Designing a minibinder for a pectinesterase inhibitor domain-containing protein

The binder covers a largely helical surface of its target, a pectinesterase inhibitor domain-containing protein. A hydrophobic strip runs between an acidic patch and an arginine, with the target's N-terminus alongside. The binder has 67 residues and lays two helices against this surface.

Target sequence: MAVEKSTKAQNYLKNLVNKYPSSKALKECSTYSYDACVSNFKVSLAELDEDRESASYDAFVAGDEPNRCDSLLAGEKKVNDSSISSLNDEMKFLSHVAVLVIARLPQ

Starting binder: HMTPEEKAEGIADLNDAIDELEGMLEANRQKKAATSDEGVSQSTQNKMDIAKGFIAFTRAKIAELAS

Structure prediction before any mutation:
Amino acid sequence: MAVEKSTKAQNYLKNLVNKYPSSKALKECSTYSYDACVSNFKVSLAELDEDRESASYDAFVAGDEPNRCDSLLAGEKKVNDSSISSLNDEMKFLSHVAVLVIARLPQ
Amino acid sequence: HMTPEEKAEGIADLNDAIDELEGMLEANRQKKAATSDEGVSQSTQNKMDIAKGFIAFTRAKIAELAS
Repeated sequence: MAVEKSTKAQNYLKNLVNKYPSSKALKECSTYSYDACVSNFKVSLAELDEDRESASYDAFVAGDEPNRCDSLLAGEKKVNDSSISSLNDEMKFLSHVAVLVIARLPQ
Repeated sequence: HMTPEEKAEGIADLNDAIDELEGMLEANRQKKAATSDEGVSQSTQNKMDIAKGFIAFTRAKIAELAS
């Protein structure tokens, strides 16, 4: 679920780059930041049965990448699109609830 | 091997997680009902879907422990 949703969010952002082709922040957001976000969720999923603490940590740090994305866009000031901030907020929520559940799984 | 006591504690912890998730789901449901903004409505629905997915996952883990 988390990997699927984060991958869909990344694809949305990659398509949105076409609307703002001069935005380096959006390009970095859609590639580097969300590659890291998706990767952290994937690693967290792989760790669930073997190392709950590591799985929880990786799910937690996945949420840092949407925050980094918001900061990059705010600093660049070339893109003001509420759909991006909403998507980043959704991914932070996803990270939060994943951590909540993983932390309570039996090890 | 989990003892019966360890299983009961694990189930209690997971039920606590479900209670928190259900609280988040209800808060987002109320936000969606209160908004007329289509963008806010969709984003709130997406968060509700996330919470619902984790509730289902957590219930499946409880069932696994109880079996």

Every structure here is predicted, and every binding outcome is computed from those structures rather than measured. All swaps are in the binder, and each variant is built from, and compared with, the best design so far.

1. Q: True or false: D13W+A17W+N28I+A51W is predicted to favor binding. A: False; it strongly disfavors predicted binding. Binder Asp13 and Ala17 originally rest against target Arg104, while binder Asn28 and Ala51 graze target Phe93. The variant cannot be placed reliably. Three tryptophans may crowd the interface, but no single swap can be blamed.

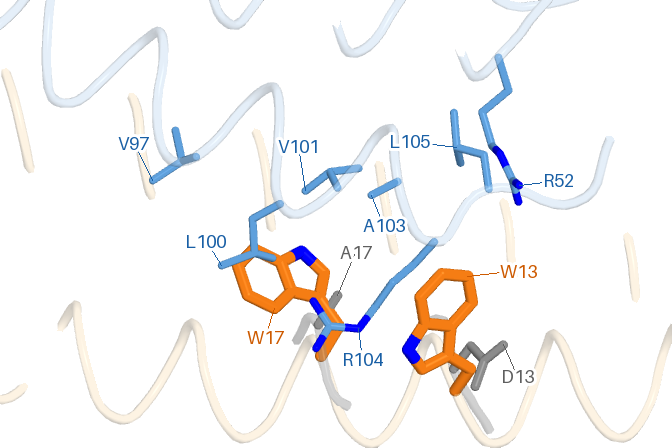
D13W+A17W overlaid on the earlier pose near target Leu100 and Arg104, with old side chains gray, new ones orange and target residues blue. Throughout, dashed lines are the polar contacts of just the one model drawn; only those that persist from model to model count as bonds in the text.

2. Q: Does F54Y help or hurt? A: It helps predicted binding and is carried forward. Binder Phe54 sits against target Met1, Leu94, Val97, Ala98 and Val101, and tyrosine keeps all but Leu94. Its ring still suits this hydrophobic patch, but the added hydroxyl shows no hydrogen bond to the target, so the contacts leave the gain unexplained.

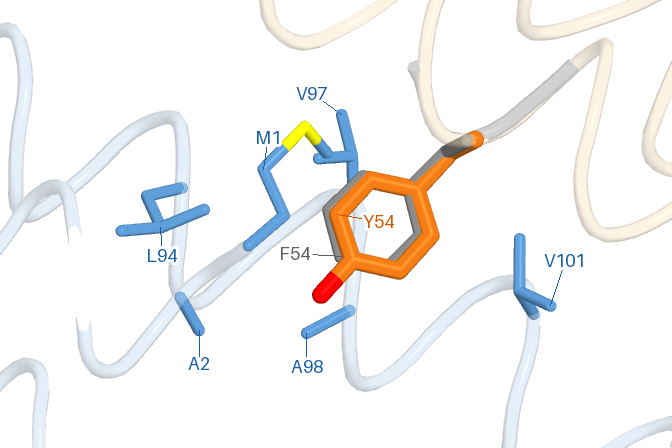
F54Y beside target Met1, Val97, Ala98 and Val101.

3. Q: Does Q42E+S43N+Y54F+T58L make a weaker predicted binder? A: Yes, much weaker. Binder Asn43 adds a hydrogen bond to the backbone of target Ser86, and binder Leu58 settles against target Val101. However, binder Met24 loses target His96, and binder Lys61 loses target Leu105. Undoing the favorable tyrosine probably contributes too.

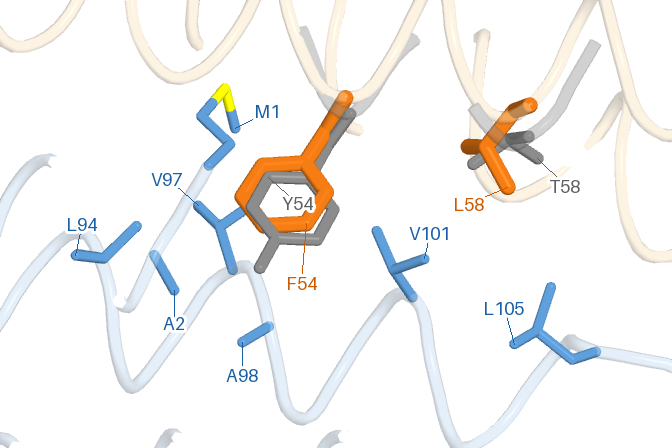
Y54F+T58L near target Val97, Val101 and Leu105.

4. Q: Tell me if L14Q+E20D+K47N+K61Y compromises predicted binding. A: It does, severely. The swaps disturb binder Leu14 and Lys61, both against target Leu105, and two salt bridges: binder Glu20 to target Arg104, and binder Lys47 to target Asp89. No dependable complex emerges to show which change matters most.

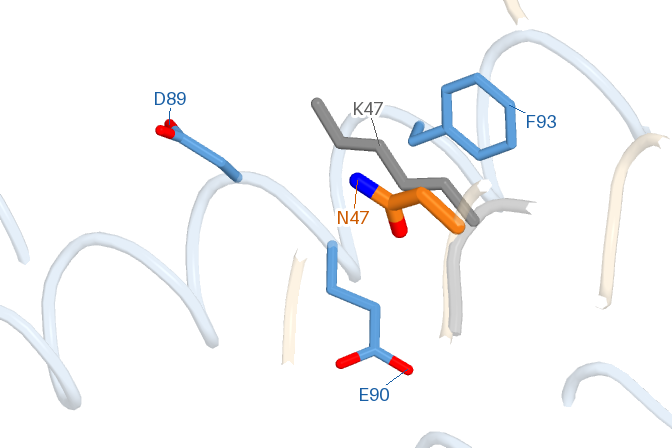
K47N, one of this variant's swaps, near target Asp89 and Phe93.

5. Q: True or false: K47N alone would favor modelled binding. A: False; it disfavors it. Binder Lys47 lies along target Phe93 and pairs with target Asp89. The shorter, neutral asparagine keeps the ring contact but loses the salt bridge, and binder Ser43 loses its hydrogen bond to target Glu90. The acidic patch appears to reward a long, positive side chain here.

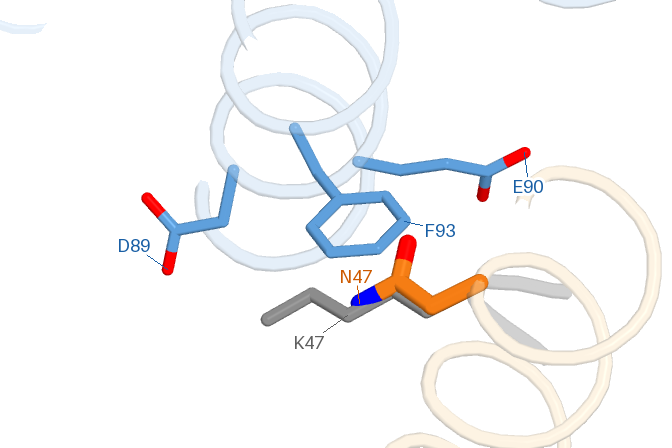
K47N beside target Asp89, Glu90 and Phe93.

6. Q: Does D13E+E20Q+S43N+F57L help or hurt? A: It helps computed binding, and all four swaps stay. Binder Ser43 bonds only to target Glu90, whereas the longer asparagine also hydrogen-bonds to target Asp89 and the Ser86 backbone. Target Arg104 loses its hydrogen bond with binder position 13 and its salt bridge with position 20, but pairs with binder Asp16. Binder Leu57 gives up phenylalanine's contacts with target Val101 and Leu105. The wider polar network may outweigh these losses, though the credit belongs to the group.

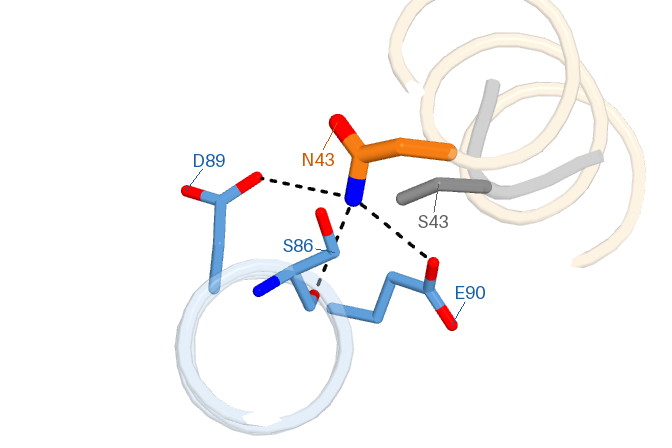
S43N beside target Ser86, Asp89 and Glu90.

7. Q: Does E13D+N43S+Y54F+T58A weaken predicted binding? A: Yes, greatly. Binder Ser43 retains only the bond to target Glu90, and binder Ala58 no longer brushes target Val101. Binder Asp13 regains a backbone hydrogen bond with target Arg104, and binder Phe54 touches the same residues as tyrosine. Losing the polar network and the hydroxyl could both count.

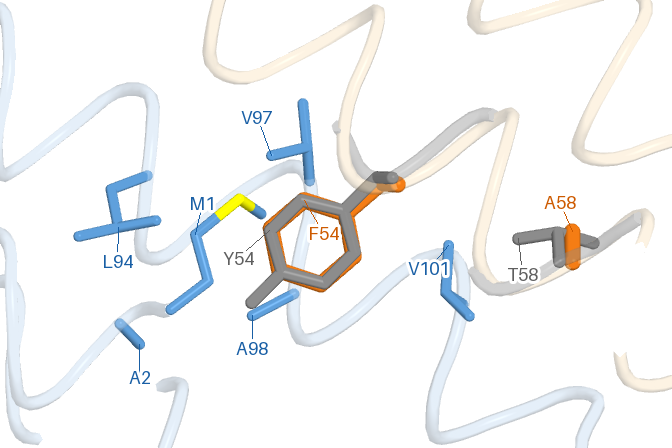
Y54F+T58A near target Leu94, Ala98 and Val101.

8. Q: Tell me if L21V+N28F+Q42N+N43K compromises modelled binding. A: Yes, badly, and the binder's placement becomes uncertain. Valine shortens binder Leu21, which reaches target Val97 and Leu100, while lysine replaces the hydrogen-bonding amide of binder Asn43. Extra positive charge near the acidic patch is not enough to carry this combination.

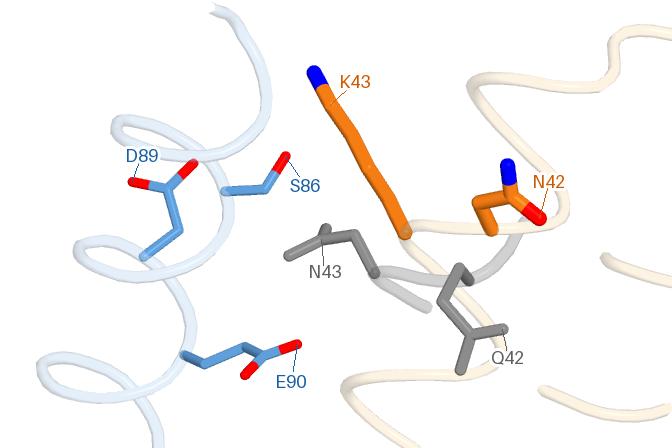
Q42N+N43K near target Ser86, Asp89 and Glu90.

9. Q: True or false: E13Q+A17Q+Q20D+K61F is expected to favor binding. A: False; predicted binding falls sharply. Beforehand, binder Glu13, Gln20 and Lys61 touch target Arg104, Leu100 and Pro106, respectively. Enlarging binder Ala17 or setting aspartate beside the target's leucine may be costly, but no trustworthy arrangement is available to check.

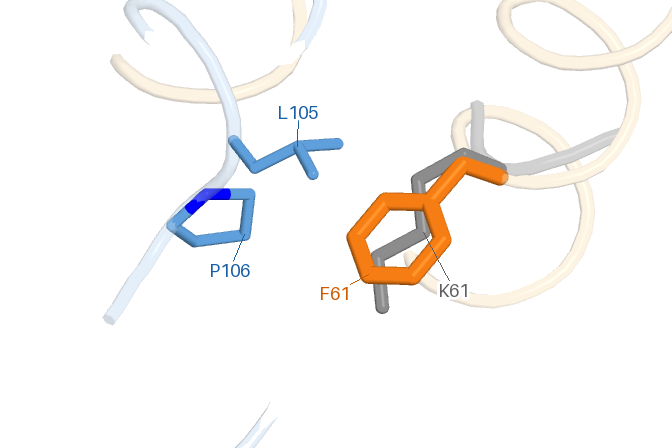
K61F overlaid on the earlier pose beside target Leu105 and Pro106.

10. Q: Does E9Q+I18V+T44A+L57K help or hurt? A: It helps predicted binding, and all four swaps join the best design so far. None of the old side chains holds a lasting contact with the target. Binder Lys57 now meets target Met1, plausibly through its long hydrocarbon stem, while binder Asn43 loses some packing against target Ser86. The other three swaps remain out of contact but could act indirectly.

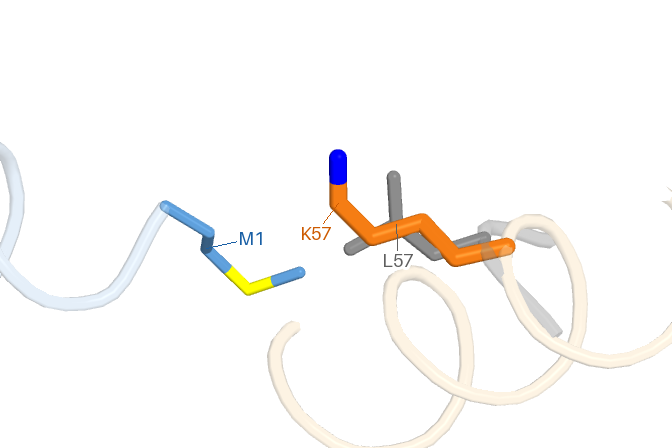
L57K beside target Met1.

11. Q: Does L14I+D16G+L21I+Y54I make a weaker predicted binder? A: Yes, far weaker, with no reliable docking. Glycine removes the charge that pairs binder Asp16 with target Arg104, and may loosen the helix. Beta-branched isoleucines replace two interface leucines and the broad ring of binder Tyr54, possibly fitting the hydrophobic strip less well.

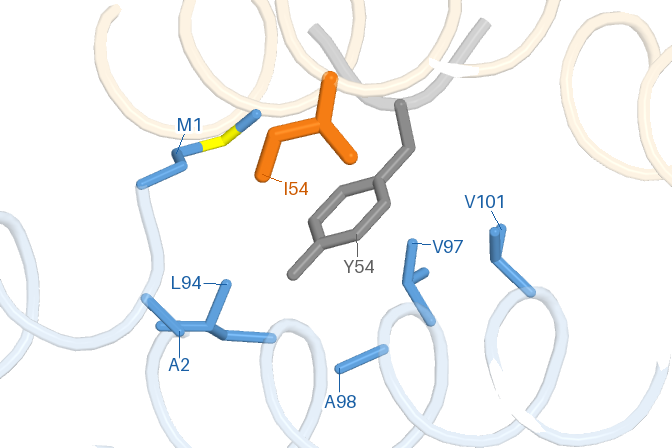
Y54I overlaid on the earlier pose near target Leu94, Val97 and Val101.

12. Q: Tell me if Q20E+M24I+E38S+Y54F compromises computed binding. A: Yes, heavily. Binder Glu20 restores a salt bridge to target Arg104, but binder Ile24 reaches only target Phe93, where methionine also reaches target His96. Binder Asn43 loses its bond to target Glu90, and binder Lys57 leaves target Met1. These losses and the missing tyrosine apparently outweigh the bridge.

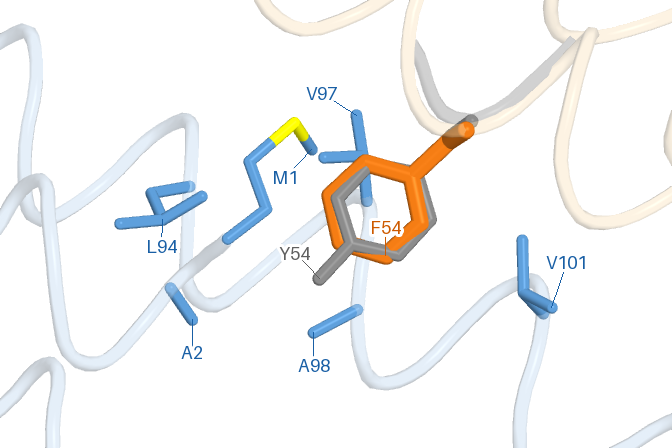
Y54F beside target Met1, Leu94 and Val101.

13. Q: True or false: A17E+Q20E+T58W+L65S would favor predicted binding. A: False; it strongly disfavors it, leaving no convincing complex. Binder Ala17 and Thr58 only skim the target and may lack room for much larger residues. Serine also removes the hydrophobic side chain that binder Leu65 lays against target Pro106.

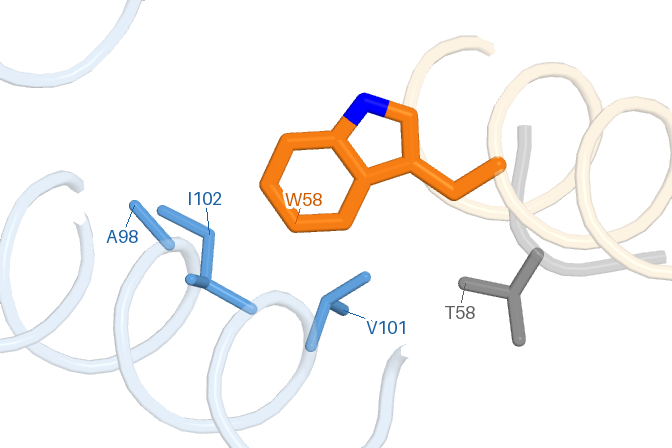
T58W overlaid on the earlier pose near target Ala98, Val101 and Ile102.

14. Q: Does E13A+A17N+Q42H+K47W help or hurt? A: It greatly hurts modelled binding. The binder sits differently: its Trp47 contacts target Val38, Phe41, Leu87, Met91 and Leu94 instead of Asp89 and Phe93. Binder His42 reaches target Lys5 and Lys8, and binder Asn17 hydrogen-bonds to target Arg104. These new contacts seem a poor exchange for the earlier fit.

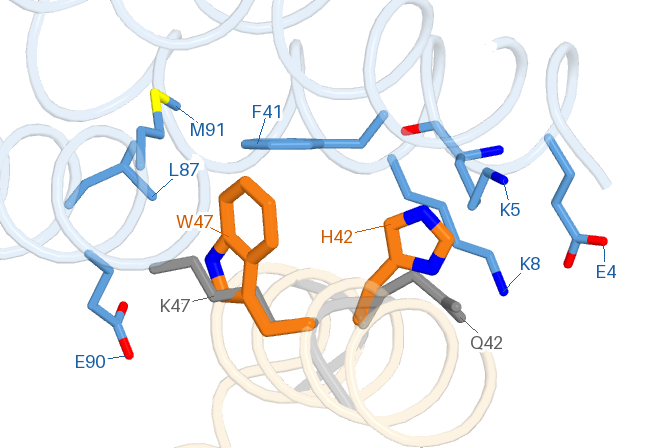
Q42H+K47W near target Lys5, Lys8, Phe41 and Met91, with the old binder overlaid on the new pose.

15. Q: Does K47E weaken predicted binding? A: Yes, drastically, and the binder has no well-defined placement. Glutamate puts a negative charge where binder Lys47 pairs with target Asp89. Repulsion would explain why reversing this charge appears costlier than neutralizing it in variant 5.

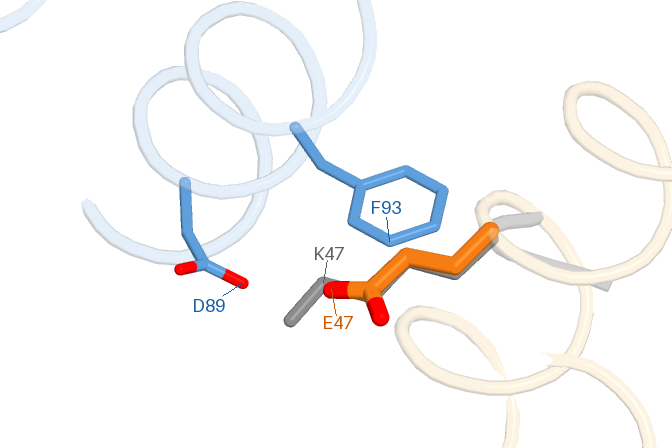
K47E overlaid on the earlier pose beside target Asp89 and Phe93.

16. Q: Tell me if Q42E+K47M+Y54F+T58L compromises expected binding. A: Yes, by a wide margin. Binder Met47 still touches target Phe93 but cannot form the salt bridge. The binder shifts, and its Phe54 keeps only target Val97 and Val101. Binder Lys31 picks up target Asp89, yet binder Asp16 loses target Arg104 and binder Leu21 loses target Val97, suggesting a poorer overall fit.

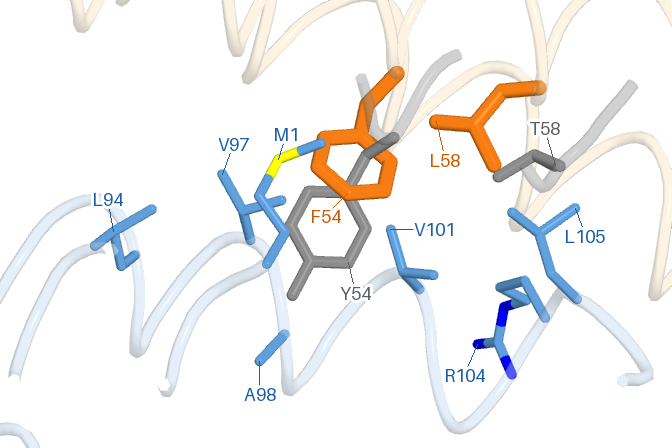
Y54F+T58L near target Val97, Val101 and Leu105.

17. Q: True or false: K7R+N43T+T58L+A63E would favor computed binding. A: False; it strongly disfavors it. Binder Thr43 merely grazes target Ser86, Asp89 and Glu90, all hydrogen-bond partners of asparagine. Binder Leu58 presses on target Val101, but binder Leu21 loses target Leu100 and binder Lys57 loses target Met1. The missing amide is a plausible cause, though untested alone.

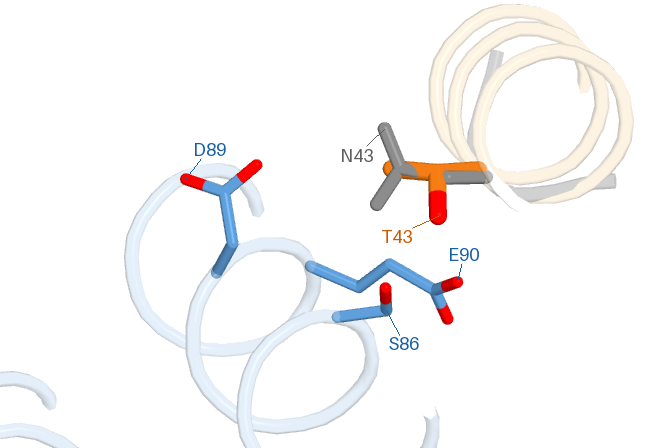
N43T beside target Ser86, Asp89 and Glu90.

18. Q: Does D16E+Q20E+N43E+Y54F help or hurt? A: It hurts predicted binding severely. Binder Glu20 takes over the salt bridge to target Arg104 from binder position 16. Binder Glu43 bonds to target Ser86 but brings like charge close to target Asp89, which loses its bridge with binder Lys47. Repulsion probably compounds the loss of tyrosine.

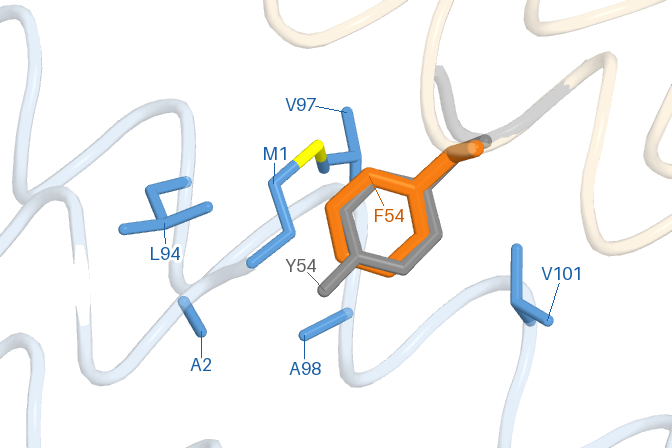
Y54F near target Leu94, Val97 and Ala98.

The best design overall is variant 10, with far better predicted binding than the start and a confidently modelled interface. It carries E9Q+D13E+I18V+E20Q+S43N+T44A+F54Y+F57K.

Final binder: HMTPEEKAQGIAELNDAVDQLEGMLEANRQKKAATSDEGVSQNAQNKMDIAKGYIAKTRAKIAELAS

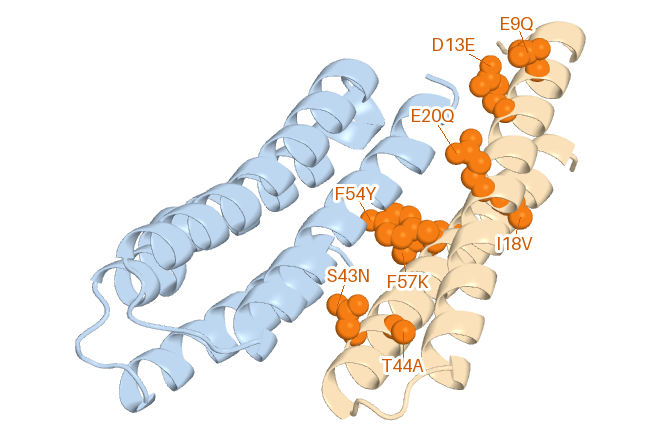
The final complex, with the target pale blue, the binder pale orange and side chains that differ from the start as orange spheres.

For this target, the predictions favor tyrosine at binder position 54, over the hydrophobic strip, and lysine at 47, spanning target Phe93 and Asp89. Single swaps support both. Grouped swaps suggest a neutral, hydrogen-bonding asparagine at binder position 43, facing the acidic patch.

Around these, the favored model covers the strip with hydrophobic binder Leu14, Leu21, Met24 and Ile50, and pairs binder Asp16 with target Arg104. The predictions disfavor negative charge at binder position 47, and probably at 43, as well as a return to phenylalanine at 54. Enlarging binder Ala17 or Thr58 also looks best avoided, although that evidence comes only from combined swaps.